Student: Which surface of the target does this minibinder cover?

Tutor: The target is an N-acetyltransferase domain-containing protein, and the binder covers a patch of helix, strand and loop where nonpolar side chains lie among charged ones. All structures and changes in binding here are computed, with no measurement to confirm them.

Student: The target sequence is: MNLHIRPAIETDATLLPAIERSAAALFRRDPELAWLADAEVPDAAQHRARIRQQRVWVAVLEQRVCAFLDAEACGDALHIWEISVYAAAQGRGIGRRLLQTVAEQARRQGFAALTLSTFRQVPWNEPFYQRCGFVTLEGEQLDPRLQQVLAEEARHGLPAARRCAMRLEIANL

The starting binder is: MTLAEKIVKDIEKAYDKAEEEYDDDEMIDEVEEFIENIFEDYGVDIEEMDEDDEEDKEFLDEVYYAIYYYLKGNGEFFPKR

Here is the predicted structure of the unmutated complex.
């Protein structure tokens, strides 16, 4: 298997909407979240802007971009906004490889942690990130920024009881 | 399933069959013919679609990516978007 991970370039942007939509289809497996499979995803122009302004990586499997991770520096944490793996490329550890590469790059850049928000107990969400070393944050562990991330999600219709924030410490890797 | 998702699933099936039977050059020709038949079966004419229309744009993005993926990054095989 020939897999490598690199920073995204602007020409990758046209590939990312289909990858993101494909990954969202997994939510059809959860009846309460199935509507997410049909939700709009950012288009190529929006992804191109994110590639210019944020930190985006792509996974290249046998000459084709098949996954991406979109992250943003938020103080001493690198916050992950999206990880998507194309459906036909799933089950090969690509998401884990993306997280491992980004964790190492973020550590080299001086970040203390990776953070994200995700669905509790959904198998490709919280449990997956826990296996990658993320810890679910509860109560006072949530800083104001992560509280705001979750509040914004609730305003956009994500069920707050089903959402959580997670953190991976990377300074001591 | 959306119309694009149904078509992508049929492209995957055509690719799986063609990969078993043909070398890389023959596979490209066979998959392209299957894709044309798939479009005809669903009543889809991609040349009449409007890239400025949001629904057509989403459909084209998904279908063209599937072709790119299954032809192993050969996006130049289909008309560029």
């Amino acid at each position: 298997m020939n897999l490598h991970i690199r920073p995204a370039i602007e020409t990758d942007a046209t590939l990312l909407p289909a990858i993101e939509r494909s990954a969202a289809a997994l939510f059809r497996r959860d009846p309460e979240l199935a509507w997410l499979a049909d939700a709009e995803v950012p288009d190529a122009a929006q992804h191109r802007a994110r590639i210019r302004q944020q930190r985006v990586w792509v996974a290249v499997l046998e000459q084709r971009v098949c996954a991406f991770l979109d992250a943003e520096a938020c103080g001493d944490a690198l916050h992950i906004w999206e990880i998507s793996v194309y459906a036909a490329a799933q089950g090969r550890g690509i998401g884990r490889r993306l997280l491992q590469t980004v964790a190492e790059q973020a550590r080299r850049q001086g970040f203390a942690a990776l953070t994200l928000s995700t669905f509790r107990q959904v198998p490709w969400n919280e449990p997956f990130y826990q296996r990658c070393g993320f810890v679910t944050l509860e109560g006072e562990q949530l800083d104001p920024r992560l509280q705001q991330v979750l509040a914004e999600e609730a305003r956009h219709g994500l069920p707050a009881a089903r959402r959580c924030a997670m953190r991976l410490e990377i300074a001591n890797l | 399933m959306t119309l694009a998702e149904k078509i992508v699933k049929d492209i995957e099936k055509a690719y799986d069959k063609a990969e078993e039977e043909y070398d890389d050059d023959e596979m490209i020709d066979e998959v392209e013919e299957f894709i044309e038949n798939i479009f005809e079966d669903y009543g889809v004419d991609i040349e009449e679609m409007d890239e400025d229309d949001e629904e057509d744009k989403e459909f084209l993005d998904e279908v063209y990516y599937a072709i790119y993926y299954y032809l192993k990054g050969n996006g130049e095989f289909f008309p560029k978007r």

Binder Tyr65, in helix 3, rests against target Leu15, Ala18, Ile19 and Tyr86 and hydrogen-bonds to the Val65 backbone. If built, would Y65L beat the starting design?

Tutor: Probably not; it is predicted to fall far short, with no reliable placement on the target. Leucine is nonpolar too, but lacks the ring and hydroxyl that likely anchor tyrosine.

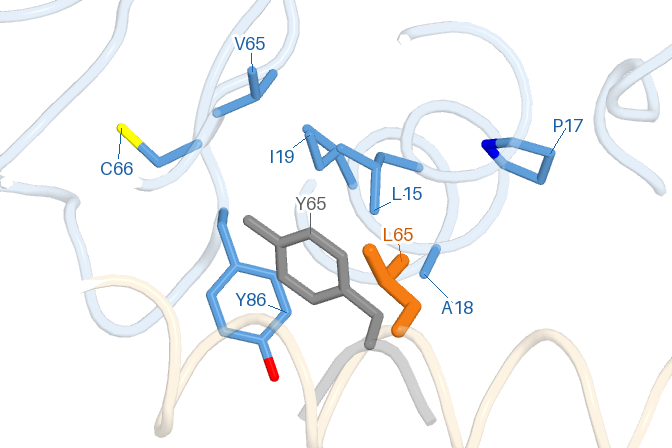
Y65L is overlaid on the earlier pose, with the old side chain gray, the new one orange, and target residues, including Leu15 and Tyr86, blue. These views use one predicted model apiece and draw its polar contacts as dashes; only those that persist from model to model count as bonds in the text.

Student: Binder Glu62, in helix 3, lies against target Arg21 in a salt bridge. E62S would impair recognition: true?

Tutor: True, and severely, by prediction. No dependable complex emerges, probably because short, neutral serine cannot pair with arginine's charge.

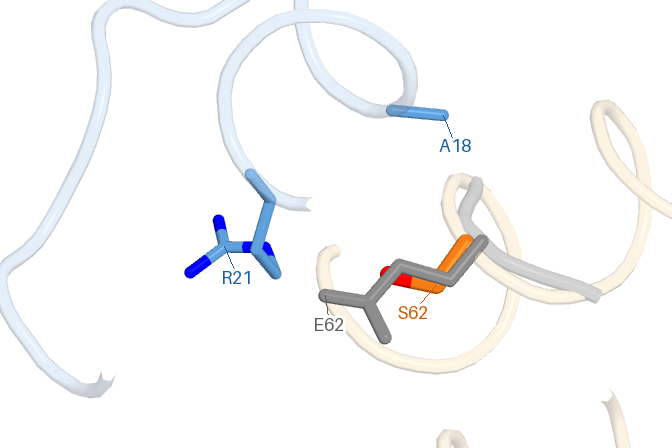
E62S is overlaid on the earlier pose beside target Ala18 and Arg21.

Student: Judge K57Y, which replaces a helix 3 lysine paired with target Asp43. Does binding drop?

Tutor: Yes, predicted binding drops sharply, and the binder's position becomes uncertain. Losing the salt bridge may be responsible, as may the added bulk.

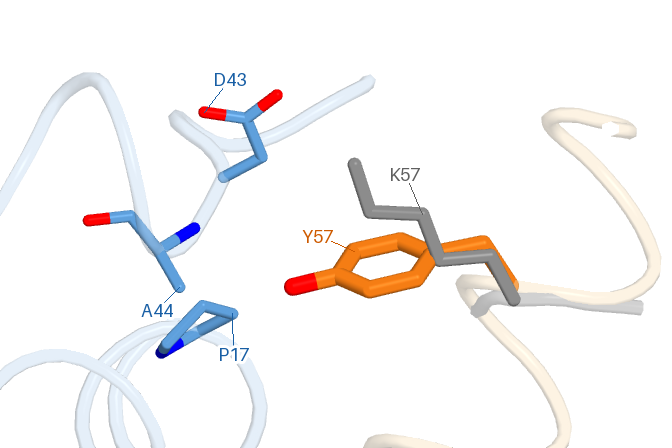
K57Y is overlaid on the earlier pose near target Pro17, Asp43 and Ala44.

Student: Binder Tyr68, in helix 3, contacts target Leu15 and Arg64 and hydrogen-bonds to the Val65 backbone. Would Y68R outdo the working design, still our starting sequence?

Tutor: It is expected to do far worse, with no clear docking. Arginine gives up the ring and may repel target Arg64.

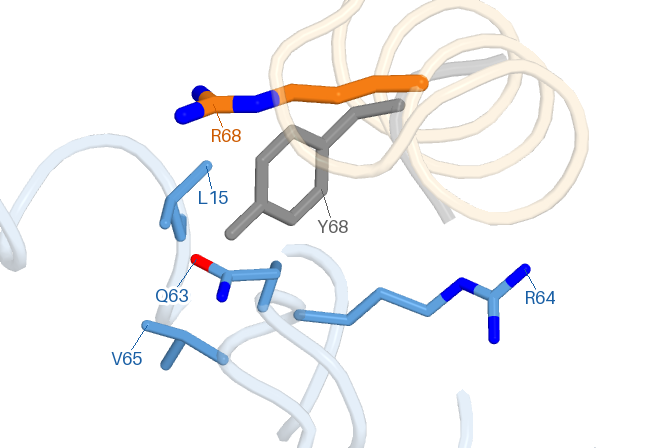
Y68R appears with target Leu15, Arg64 and Val65.

Student: E5Y replaces a helix 1 glutamate paired with target Arg28, while Y65L again removes the tyrosine by target Ile19. Together they would hurt recognition: true?

Tutor: True; the prediction is far worse and offers no trustworthy arrangement. Y65L does that alone, so the effect of E5Y stays unknown.

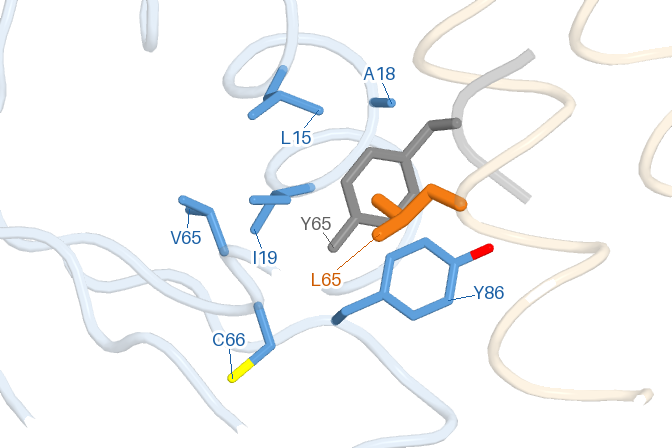
Y65L from this double variant appears with target Leu15, Ile19 and Tyr86.

Student: Consider E19F with D61T. Binder Glu19, in helix 1, has no lasting target contact, and Asp61, in helix 3, grazes target Pro17 and Ala18. Does binding fall?

Tutor: Yes, modelled binding falls steeply, without a settled pose. Such sparse contacts don't explain it, and neither mutation can be singled out.

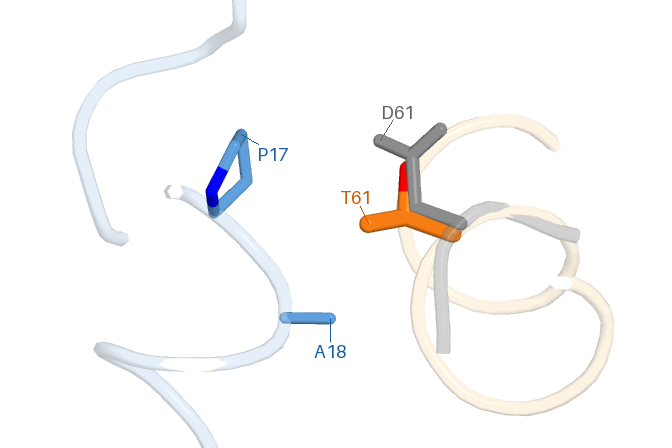
D61T is overlaid on the earlier pose beside target Pro17 and Ala18.

Student: Y68A removes the ring against target Leu15 and Arg64, and K72G removes a loop lysine that pairs with target Glu62 but sits near positive Arg64. Would this variant bind better?

Tutor: Probably not; it is predicted to be much weaker and cannot be placed reliably. Lost packing and charge pairing may outweigh any relief from repulsion, though each mutation's share is unclear.

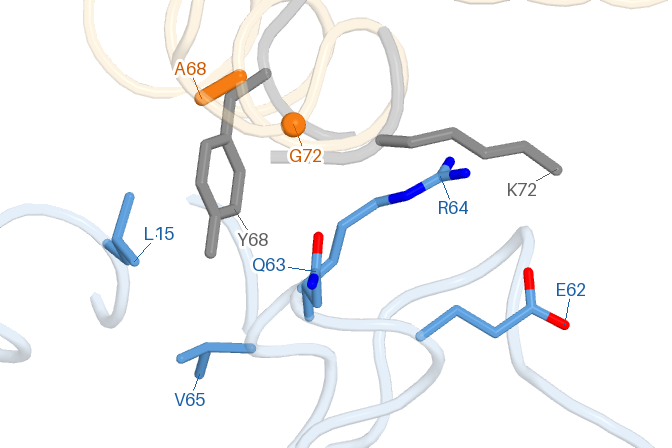
Y68A and K72G appear with target Leu15, Glu62 and Arg64.

Student: E62D shortens the binder glutamate that pairs with target Arg21. Is it true that recognition would suffer?

Tutor: Not true; it is predicted to improve, and E62D enters the working design. Asp62 keeps both the packing and the salt bridge. Given the serine result, charge seems to matter, and the shorter acid may hold it in a better position.

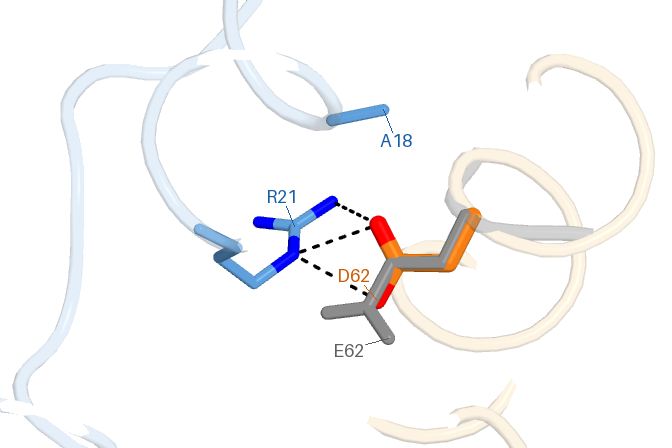
E62D appears with target Ala18 and Arg21.

Student: Judge E54K, at a helix 3 glutamate with no regular target partner. Does binding drop?

Tutor: No, computed binding climbs, so E54K is carried forward too. Lys54 lies against target Glu40 and forms a salt bridge, so reversing the charge likely recruits a new partner.

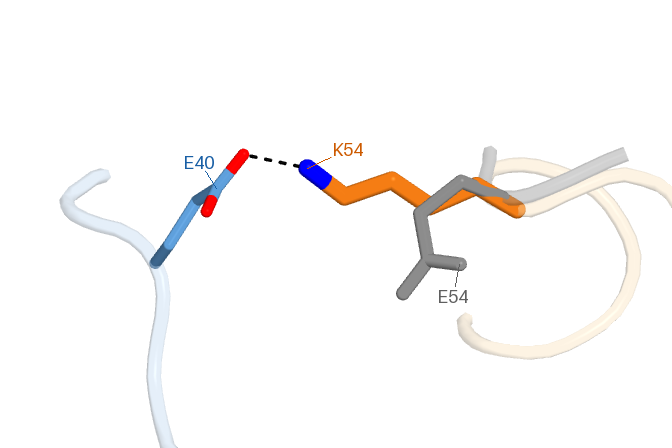
E54K appears with target Glu40.

Student: Binder Glu58, in helix 3, also leans on target Arg21 and pairs with its charge. Would E58D beat the working design?

Tutor: Probably not; they are predicted to be about even, and Glu58 stays. Asp58 keeps those contacts and adds a backbone hydrogen bond to Arg21, but binder Lys54 loses its bridge to target Glu40. The changes may cancel.

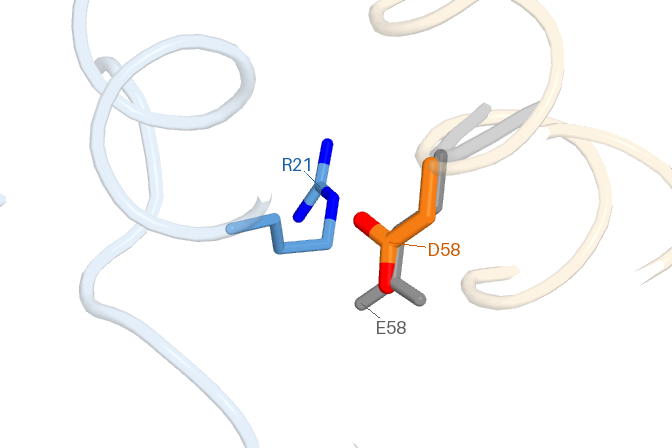
E58D appears with target Arg21.

Student: Y65I replaces the tyrosine nestled among target Leu15, Ala18, Ile19 and Tyr86. It would impair recognition: true?

Tutor: True, predicted binding weakens. Ile65 keeps those neighbors but loses the hydrogen bond to target Val65. Binder Tyr69 gains hydrogen bonds to target Arg92 and the Ala88 backbone, apparently without compensating. As with leucine, nonpolar bulk alone seems insufficient.

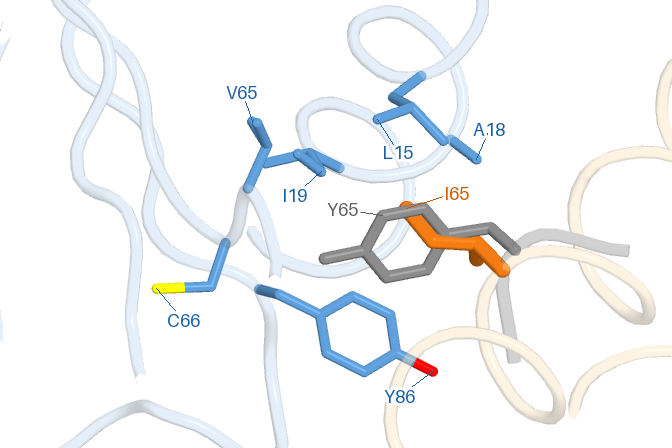
Y65I appears with target Leu15, Ile19, Val65 and Tyr86.

Student: Binder Tyr69, in helix 3, touches target Arg64, Tyr86, Ala88 and Ala89, with a backbone hydrogen bond to Arg64. Does Y69G lower binding?

Tutor: Yes, greatly, in the prediction, leaving no convincing complex. Glycine removes the ring's packing and may also loosen the helix.

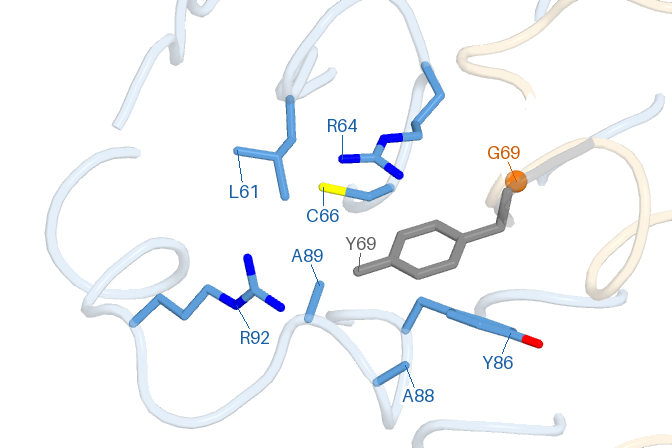
Y69G is overlaid on the earlier pose near target Arg64, Tyr86 and Ala88.

Student: F34E in helix 2 comes with P79R in helix 4, and neither original residue touches the target consistently. If built, would this variant surpass the working design?

Tutor: Most likely, yes; predicted binding improves, and both are kept. Neither new residue makes lasting target contact either, so the contacts don't explain the gain, and neither mutation earns separate credit.

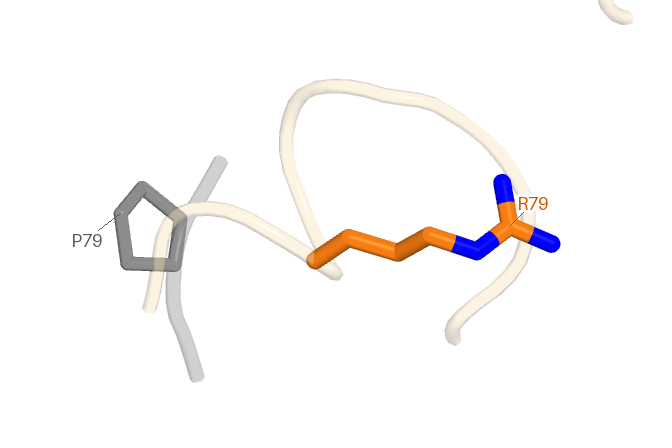
P79R is shown with the old binder overlaid on the new pose and no target residue near enough to draw.

Student: Binder Asp61 now brushes target Ala18 and Arg21. D61Y would harm recognition: true?

Tutor: True, the expected loss is large. Tyr61 only skims target Thr14, Ala18 and Arg21, while binder Tyr69 loses contact with target Ala89. A small acid may suit this spot, which would fit the variant containing D61T, but the contacts explain little.

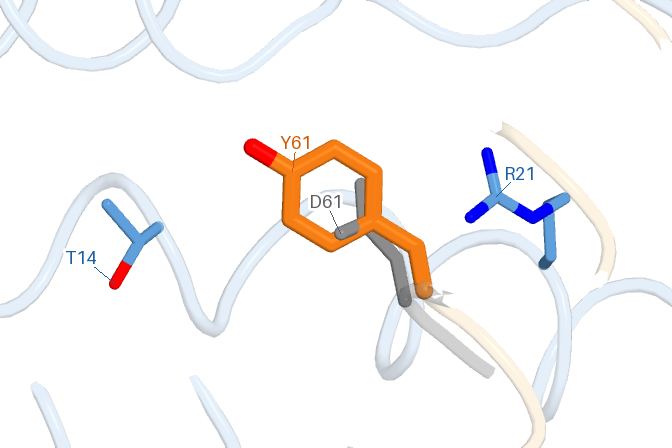
D61Y appears with target Thr14 and Arg21.

Student: Judge Y69A, which removes the ring lying on target Arg64, Tyr86, Ala88 and Ala89. Does binding decline?

Tutor: Yes, computed binding plunges, and the pose is unresolved. Alanine favors helices yet fares poorly like glycine, pointing to the missing ring as the shared cause.

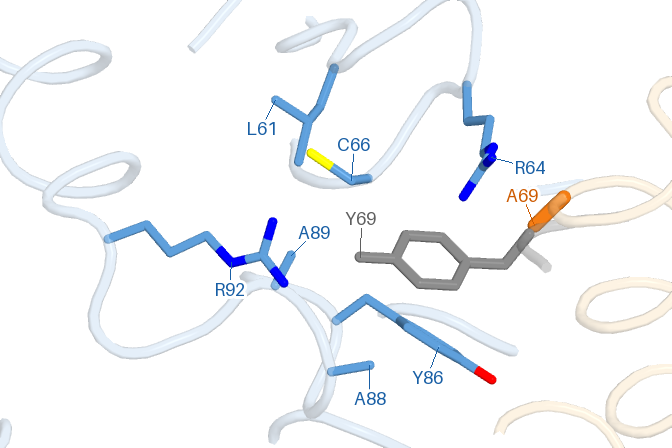
Y69A appears with target Arg64, Tyr86, Ala88 and Ala89.

Student: E5R reverses the binder charge paired with target Arg28. Would it beat the working design?

Tutor: Probably not; the predictions are about level, so Glu5 stays. Arg5 puts a like charge near Arg28 in place of the salt bridge, suggesting that this pairing contributes little.

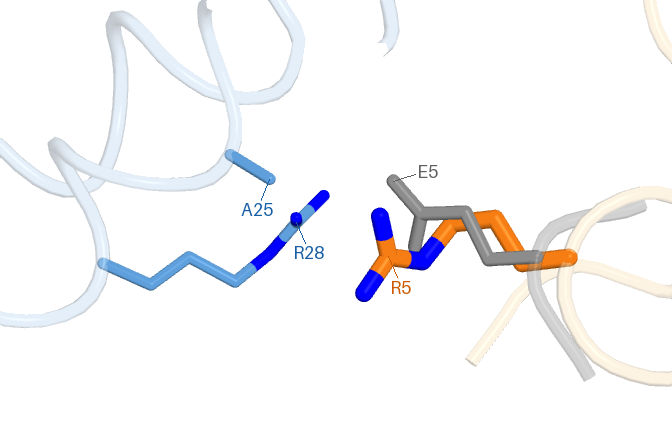
E5R appears with target Ala25 and Arg28.

Student: Which design is best overall?

Tutor: The one carrying E62D, E54K, F34E and P79R, predicted to bind far better than the start, with a confidently modelled interface. Its sequence is: MTLAEKIVKDIEKAYDKAEEEYDDDEMIDEVEEEIENIFEDYGVDIEEMDEDDKEDKEFLDDVYYAIYYYLKGNGEFFRKR

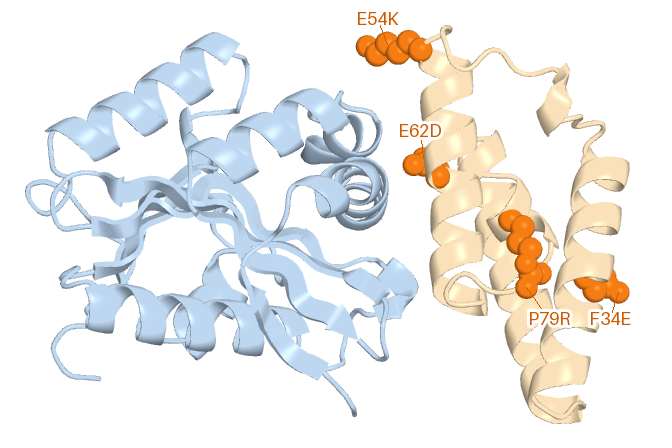
The whole complex shows the target in pale blue and the binder in pale orange, with side chains that differ from the start as orange spheres.

Student: What does this target want from a binder?

Tutor: The predictions favor three tyrosines on binder helix 3. Tyr65 covers target Leu15, Ala18, Ile19 and Tyr86, Tyr68 lies on target Leu15 and Arg64, and both hydrogen-bond to the target's Val65 backbone. Binder Tyr69 extends the packing to target Ala88 and Ala89.

Around them, the predictions favor complementary charges: acids at binder positions 58 and 62 for target Arg21, preferably aspartate at 62, and lysine at 54 for target Glu40. Binder Lys72 pairs with target Glu62, though no variant isolates its value. Glu34 and Arg79 in the binder are favored as a pair, and position 5 tolerates a charge reversal.

They argue against replacing those tyrosines with smaller or charged residues, putting neutral serine at binder position 62, or swapping binder Lys57 or Asp61 for tyrosine, even though neither is a main contact in the best design.